User: The target is a ParB/Sulfiredoxin domain-containing protein from the Patescibacteria group.

Target sequence: MPRPDEIDFGFTHDDKKIWGLNIPTEEISIDELKHNLDIAYLEREGADDWNLTLREFIDDPEKQPGHYVVVKRVDMQFPIEIYFFKGSWKILDGTHRYCRAVMEGMKTIFVRKIPDHMIPQILKESS

Starting nanobody, numbered sequentially: DVQLQASGGGSVQAGGSLRLSCVASQNISGTYNMGWYRQVPGSQRERVALILGDSLEYAGSVEGRFTISRDNAKNSIYLQMNNLKPEDSAVYYCRAFVGEYYWGQGTQVTVSS

Modelled complex:
């Protein structure tokens, strides 16, 4: 199954390096990221591809019990890490936290907007 | 653990009205994701009306005819269904998100022409 065009597969990131970035946490309307609901960020459980949109998961999370357990257990105090790609902000880290925020009916969320010039700082080292 | 009890279904002729109620076993004043779903045997359950935060959403087939509402003092949500059509016949379920989704038992709505 084809990978979604909306996600940048041209790099992999290192969580520790993201956490070390000196960028502000911002509180934004949850609607500013609503286009991400129609992006297949998740692997459907039992599948070997990225074919599950956030909207489909949120509407019926019981069909995806592994993702659902993660959503129930996420720490909502951490901001969602986002980056700009193909004309809009995309989620780099915090997909399940965003899903939880939507399910809770939250009006705002905390994000960190990773600028393009900082992307080289968060790449995984060559293996 | 949240229990939801749906009621108010019944038989009605086309053009009639029904009001569904869903009573929660606990305080819902801090709950911002609640809705009504319906299912015809052999089909997938479909969303009919949803309260999500400050927004209300309706299926296109019911918009203008159905109204979802809540009464926090009674721990209840409602679905007012006006101008009912035979295609509205289904089992109706309420659902609420309280850390996870909880479903009510269904209530049958039957609309005869």
């Amino acid at each position: 199954m084809p990978r979604p065009d909306e996600i940048d597969f041209g790099f992999t990131h290192d969580d520790k390096k993201i956490w070390g970035l000196n960028i502000p946490t911002e509180e934004i309307s949850i609607d500013e990221l609503k286009h991400n609901l129609d992006i297949a960020y998740l692997e459907r459980e039992g599948a070997d591809d990225w074919n599950l949109t956030l909207r489909e998961f949120i509407d019926d999370p019981e069909k995806q019990p592994g993702h659902y357990v993660v959503v129930k257990r996420v720490d909502m105090q951490f901001p969602i890490e986002i980056y700009f790609f193909k004309g809009s902000w995309k989620i780099l880290d915090g997909t399940h936290r965003y899903c939880r925020a939507v399910m809770e009916g939250m009006k705002t969320i905390f994000v960190r907007k990773i600028p393009d010039h900082m992307i080289p700082q968060i790449l995984k080292e060559s293996s | 653990d949240v229990q939801l009890q749906a009621s108010g279904g019944g038989s009605v002729q086309a053009g009639g009205s029904l009001r569904l109620s869903c009573v929660a076993s606990q305080n819902i004043s801090g709950t911002y994701n609640m809705g009504w779903y319906r299912q015809v045997p052999g089909s997938q359950r479909e969303r009919v009306a949803l309260i999500l935060g400050d927004s209300l959403e309706y299926a296109g087939s019911v918009e203008g005819r159905f109204t979802i509402s809540r009464d926090n003092a009674k721990n209840s949500i409602y679905l007012q269904m006006n101008n009912l059509k035979p295609e509205d016949s289904a089992v109706y379920y309420c659902r609420a998100f309280v850390g996870e989704y909880y479903w009510g038992q269904g209530t049958q709505v039957t609309v005869s022409s």

Model: All structures and outcomes here are computer predictions, with nothing measured in a lab.

User: What does Phe97 to Leu do in the nanobody's CDR3?

Model: It is predicted to weaken binding sharply. Phe97 rests against the target's Arg100, Met103 and Glu104, while the Leu variant has no reliable pose. A smaller, nonaromatic side chain probably cannot cover that helical surface.

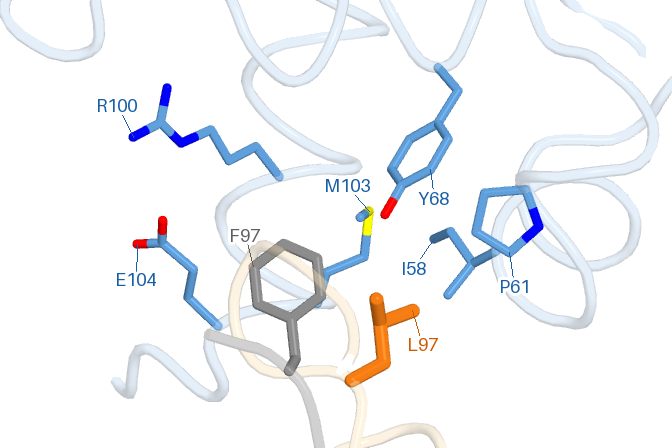
Phe97 to Leu near target Arg100, Met103 and Glu104, with the old side chain gray, the new one orange and target residues blue. In every panel, a dashed line is a polar contact in that particular model; the text follows the consensus of the predictions, so the two can differ.

User: And Tyr32 to Arg in CDR1, with Phe97 to Tyr?

Model: Computed binding is about unchanged, so the baseline stays. Arg32 keeps Tyr32's contact with target Gly105 and adds a hydrogen bond to its backbone, but also meets the target's like-charged Lys107. Tyr97 holds Met103 and Glu104 but loses Arg100. Gains and losses may cancel.

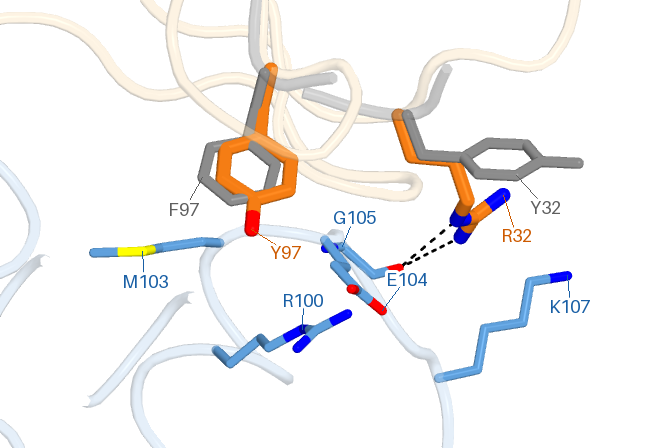
Tyr32 to Arg and Phe97 to Tyr, with target Arg100, Met103, Glu104, Gly105 and Lys107.

User: What about Tyr32 to Phe, with Leu52 to Phe in CDR2?

Model: The pair comes out far behind in the prediction. In the baseline, Tyr32 lies against target Gly105, and Leu52 grazes Val102, Met103 and Gly105. A ring at 52 might crowd that area, but the variant's placement is uncertain and neither substitution is isolated.

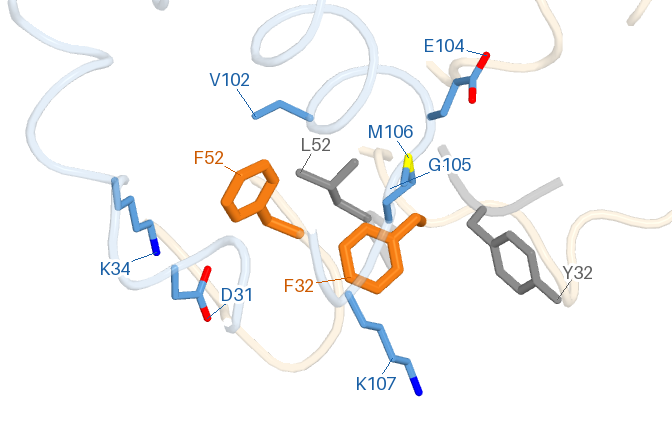
Tyr32 to Phe and Leu52 to Phe, with target Val102, Glu104, Gly105 and Lys107.

User: Next, Gly53 to His in CDR2 and Gly99 to Trp in CDR3?

Model: Computed binding drops steeply, leaving no dependable pose. Gly53 only brushes target Gly105, and Gly99 brushes Lys72 and Arg100. Either ring could take up scarce room or strain a loop that relies on glycine's flexibility.

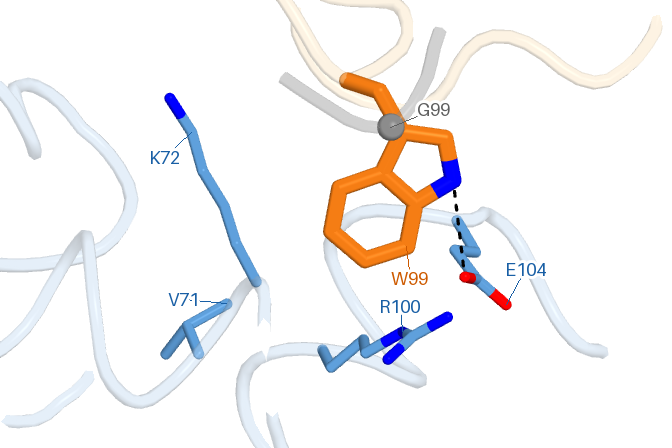
Gly99 to Trp, with target Lys72, Arg100 and Glu104.

User: How does Tyr101 to Lys in CDR3 fare?

Model: It falls far behind in the prediction. Tyr101 sits against target Pro61, hydrogen-bonds to the Ile58 backbone, and uses its own backbone to bond with Tyr68. The Lys variant cannot be placed reliably, suggesting that a flexible, charged chain is a poor replacement for this ring.

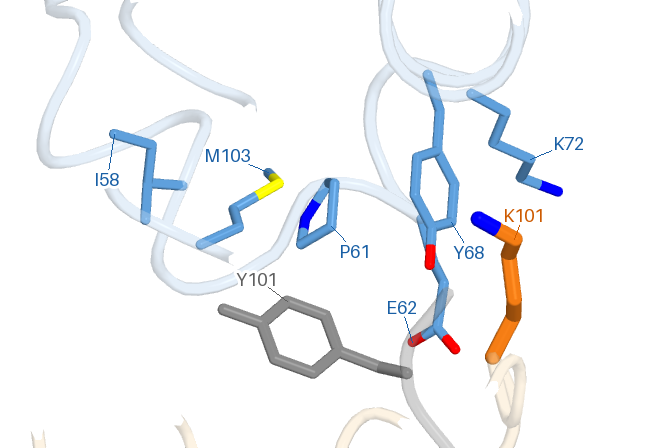
Tyr101 to Lys, laid onto the earlier pose, with target Ile58, Pro61 and Tyr68.

User: Gly53 to Glu, together with Arg95 to Gly in CDR3?

Model: These are predicted to weaken binding greatly, and no clear pose emerges. Gly95 cannot make Arg95's hydrogen bond to the target's Asp59 backbone, while Glu53 adds bulk and charge beside target Gly105. Either could be responsible.

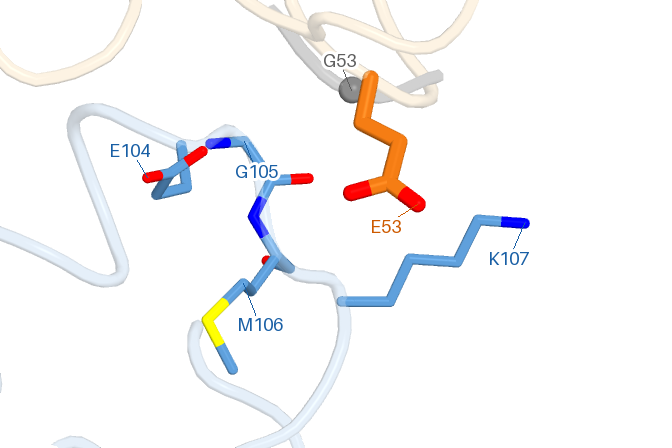
Gly53 to Glu, laid onto the earlier pose, with target Glu104, Gly105 and Lys107.

User: What happens with Ser29 to Gly and Asn33 to Thr, both in CDR1?

Model: Computed binding goes down a long way, with the pose unresolved. Ser29 has no stable target contact, whereas Asn33 touches target Met103 and hydrogen-bonds to its backbone. Threonine may be too short for that bond, though Gly29 could also loosen the loop.

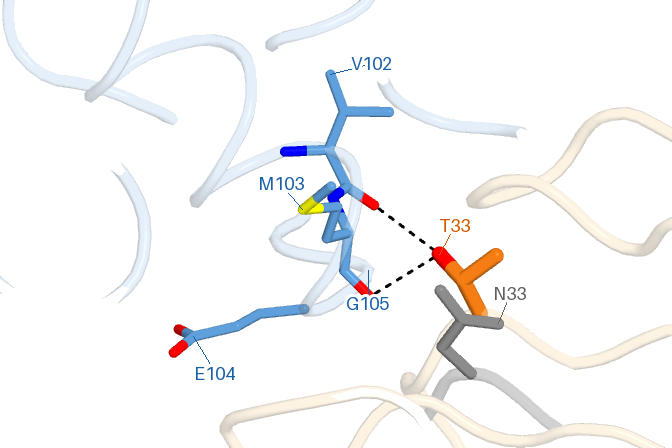
Asn33 to Thr, with target Val102, Met103 and Glu104.

User: And Asn33 to Asp with Leu52 to Tyr?

Model: This step also lands far behind in the prediction, without a trustworthy pose. Aspartate lacks the amide that Asn33 presumably donates from to reach the target's Met103 backbone. Tyr52 also brings a ring where leucine made only light contact, so the cause is ambiguous.

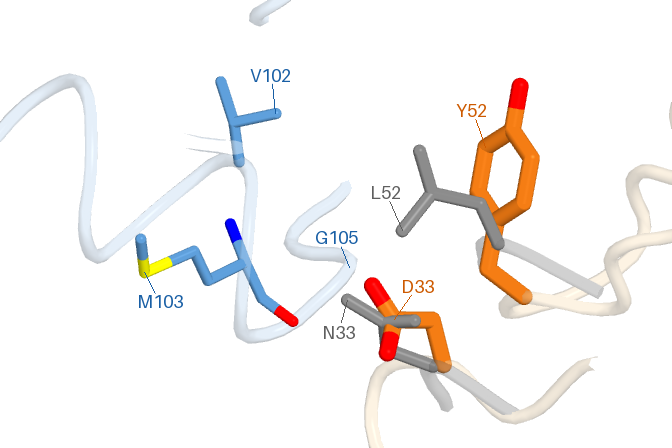
Asn33 to Asp and Leu52 to Tyr, laid onto the earlier pose, with target Val102, Met103 and Gly105.

User: How about Tyr32 to Asn, with Glu100 to Tyr in CDR3?

Model: Together they are predicted to weaken binding. The binder's Glu100 forms a salt bridge with target Lys72, which neutral tyrosine cannot do, and Asn32 removes the ring beside target Gly105. The pose is too uncertain to read new contacts.

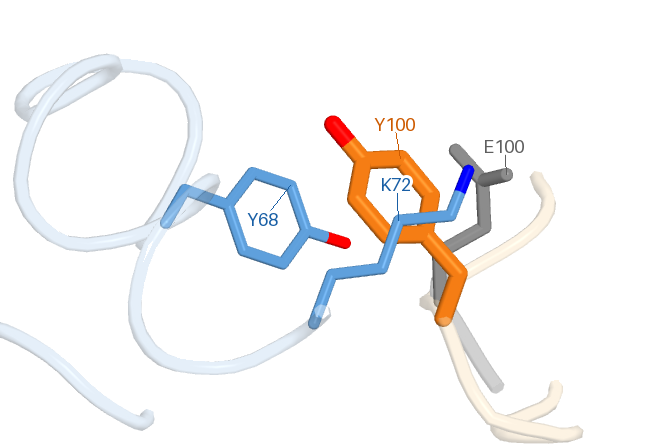
Glu100 to Tyr, with target Tyr68 and Lys72.

User: What does Tyr32 to Asn do alone?

Model: Computed binding goes up, and this becomes the baseline. Asn32 touches target Gly105 just as tyrosine did, so the contacts don't explain the gain. The result does point to Glu100 to Tyr as the liability in the previous step.

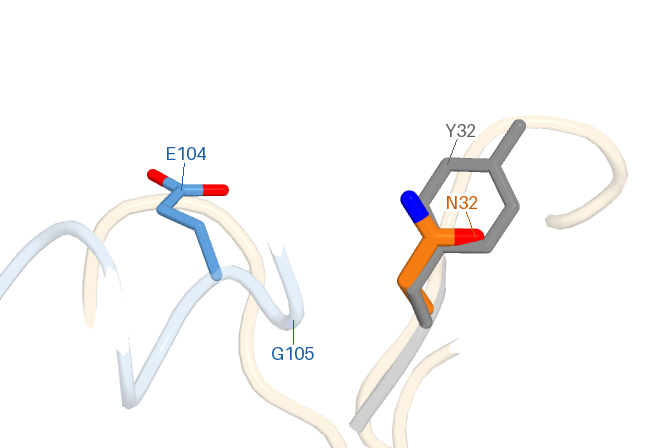
Tyr32 to Asn, with target Glu104 and Gly105.

User: From there, Asn32 to Asp and Tyr101 to Phe?

Model: The pair comes out behind in the prediction. Asp32 still touches target Gly105, and Phe101 preserves the contacts with Pro61, Met103 and Tyr68. The binder's Tyr37 gains contact with target Asp59 and its Arg95 bonds to the Ile58 backbone, but Leu52 loses its contact with Gly105. Asp32's charge near target Glu104 might hurt, though this is not isolated.

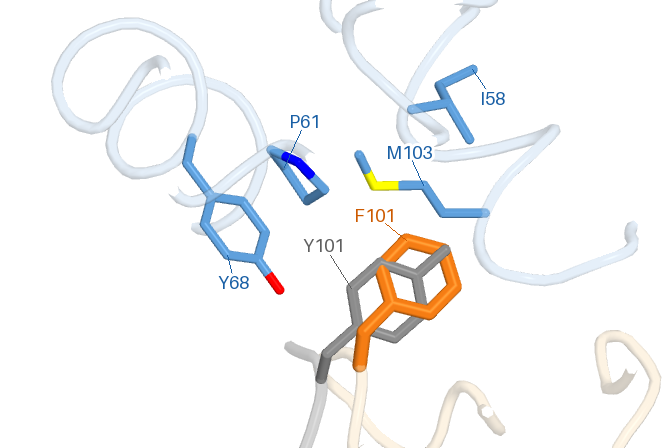
Tyr101 to Phe, with target Ile58, Pro61, Tyr68 and Met103.

User: What about Asn33 to Val and Gly99 to His?

Model: Predicted binding weakens severely, and the complex has no convincing pose. Valine's side chain cannot replace Asn33's hydrogen bond to target Met103. His99 also adds bulk where glycine skimmed target Lys72, Arg100 and Glu104, so both may contribute.

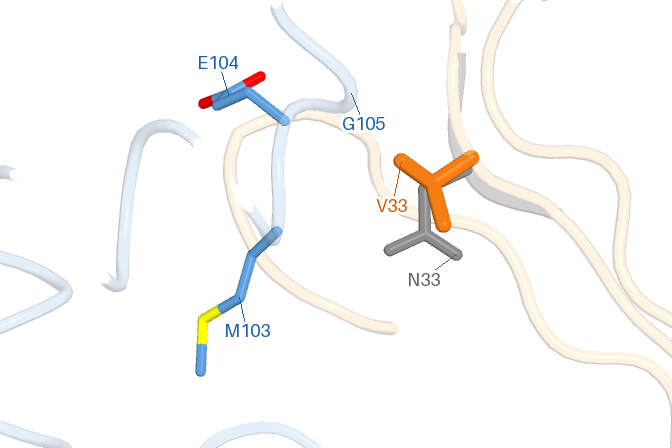
Asn33 to Val, laid onto the earlier pose, with target Met103, Glu104 and Gly105.

User: Gly53 to Ala with Phe97 to Asp?

Model: Computed binding plunges, with no settled pose. Asp97 replaces the ring covering target Arg100, Met103 and Glu104 with a small acid. That echoes the Leu97 result, although Ala53's added methyl near target Gly105 may matter too.

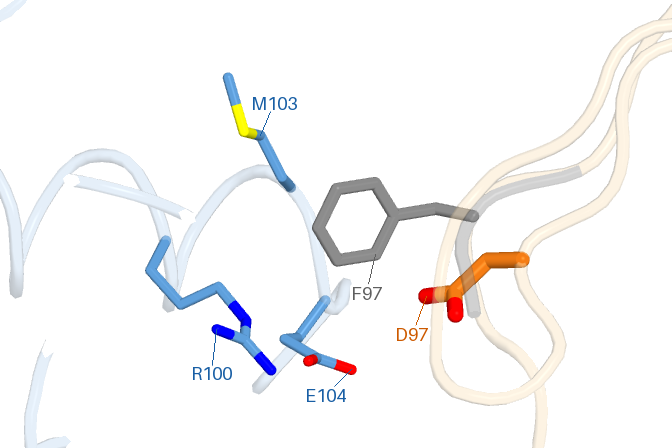
Phe97 to Asp, laid onto the earlier pose, with target Arg100, Met103 and Glu104.

User: And Asn32 to Ile with Glu100 to Trp?

Model: They come out far behind in the prediction. Trp100 cannot form the salt bridge to target Lys72, and Ile32 puts a branched hydrophobic group by target Gly105. With no reliable pose, the two effects remain entangled.

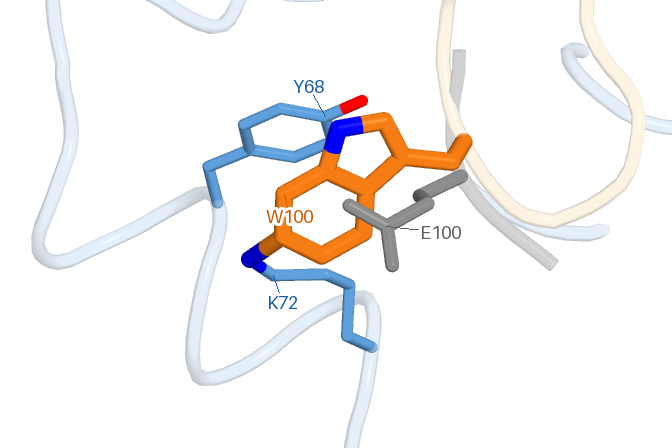
Glu100 to Trp, with target Tyr68 and Lys72.

User: What does Gly53 to Lys do by itself?

Model: It is predicted to weaken binding. Where glycine skimmed target Gly105, Lys53 reaches target Lys107, and the binder's Asp54 loses its close packing there. Asn32 gains a hydrogen bond to the target's Glu104 backbone, apparently not enough to compensate. Every replacement tried at 53 accompanies a loss, so a side chain here may simply get in the way.

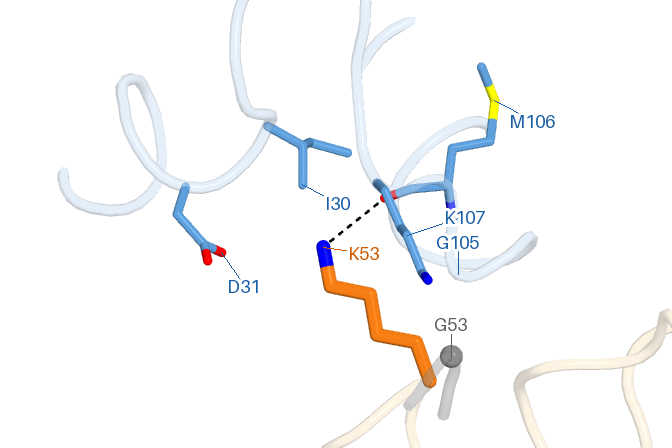
Gly53 to Lys, with target Gly105, Met106 and Lys107.

User: Next, Thr31 to Val in CDR1 and Asp54 to Gly in CDR2?

Model: This step comes out ahead in the prediction, and both substitutions enter the baseline. Position 31 has no lasting target contact before or after, and Gly54 gives up Asp54's salt bridge with target Lys107. The contacts don't account for the gain, but that bridge appears dispensable.

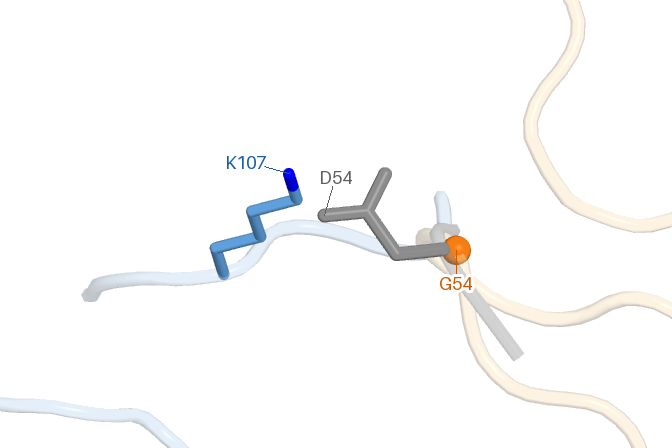
Asp54 to Gly, with target Lys107.

User: How do Leu52 to Ser and Tyr101 to Phe fare?

Model: They are predicted to strengthen binding, and both join the baseline. Ser52 only grazes target Val102 and Gly105, where leucine pressed on Gly105. Phe101 loses the hydrogen bond to target Ile58 but keeps Pro61, Met103 and Tyr68.

Elsewhere, the binder's Asn33 gains a hydrogen bond to the Val102 backbone and its Tyr37 meets Asp59. Its Arg47 nears the target's like-charged Arg55, and Glu100 loses packing with Lys72 while keeping the salt bridge. Smaller Ser52 may let Asn33 settle closer, but neither substitution is tested alone.

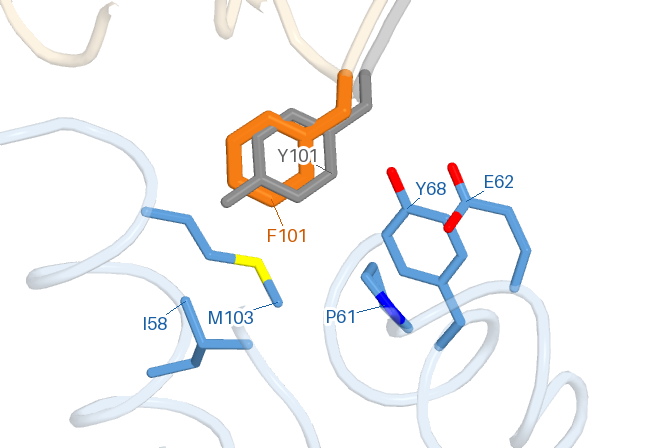
Tyr101 to Phe, with target Ile58, Pro61, Tyr68 and Met103.

User: And Asn32 to Val with Phe101 to Pro?

Model: Computed binding falls sharply, with no credible pose. Proline removes the ring lying against target Pro61 and Met103, and lacks the backbone NH that may bond to Tyr68. Val32 also changes the contact with target Gly105, so the blame cannot be assigned.

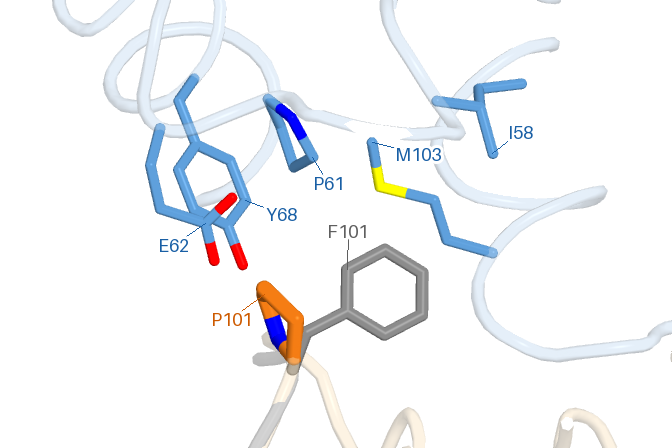
Phe101 to Pro, laid onto the earlier pose, with target Pro61, Tyr68 and Met103.

User: Which design is best overall?

Model: The one carrying Thr31 to Val, Tyr32 to Asn, Leu52 to Ser, Asp54 to Gly and Tyr101 to Phe. It comes out far ahead of the start in the prediction, with a moderately confident interface.

Final sequence: DVQLQASGGGSVQAGGSLRLSCVASQNISGVNNMGWYRQVPGSQRERVALISGGSLEYAGSVEGRFTISRDNAKNSIYLQMNNLKPEDSAVYYCRAFVGEFYWGQGTQVTVSS

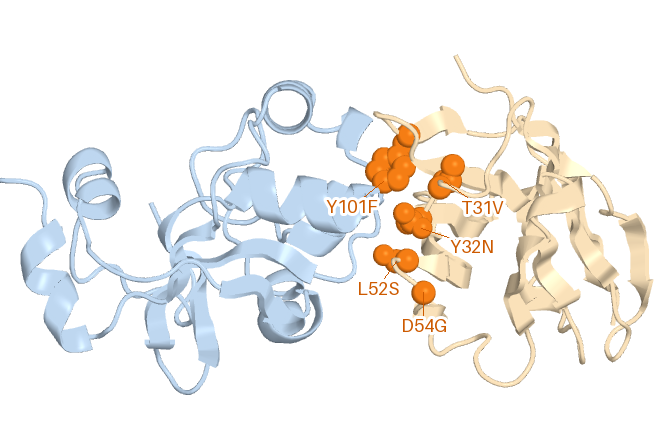
The final complex, with the target pale blue, the binder pale orange and side chains that differ from the start as orange spheres.

User: What does this target want from a binder?

Model: The predictions favor aromatic rings at binder position 97, against target Arg100, Met103 and Glu104, and at 101, against Pro61 and Met103. They favor Asn33 and Arg95 for hydrogen bonds to the target backbone, at Val102 and Met103 and at Ile58 and Asp59 respectively, and an acid at 100 facing Lys72. In the framework, whose substitutions go untested, Tyr37 and Arg47 engage target Asp59 and Trp103 bonds to Glu62.

Beside target Gly105, they favor compact residues: Asn32, Ser52 and Gly53, whose backbone bonds to it. A salt bridge to Lys107 seems optional. The changes to avoid are losing either ring, replacing Asn33, Arg95 or Glu100, and adding bulk at 52, 53 or 99. Only the warnings at 97, 101 and 53 rest on single substitutions, so the others are less certain.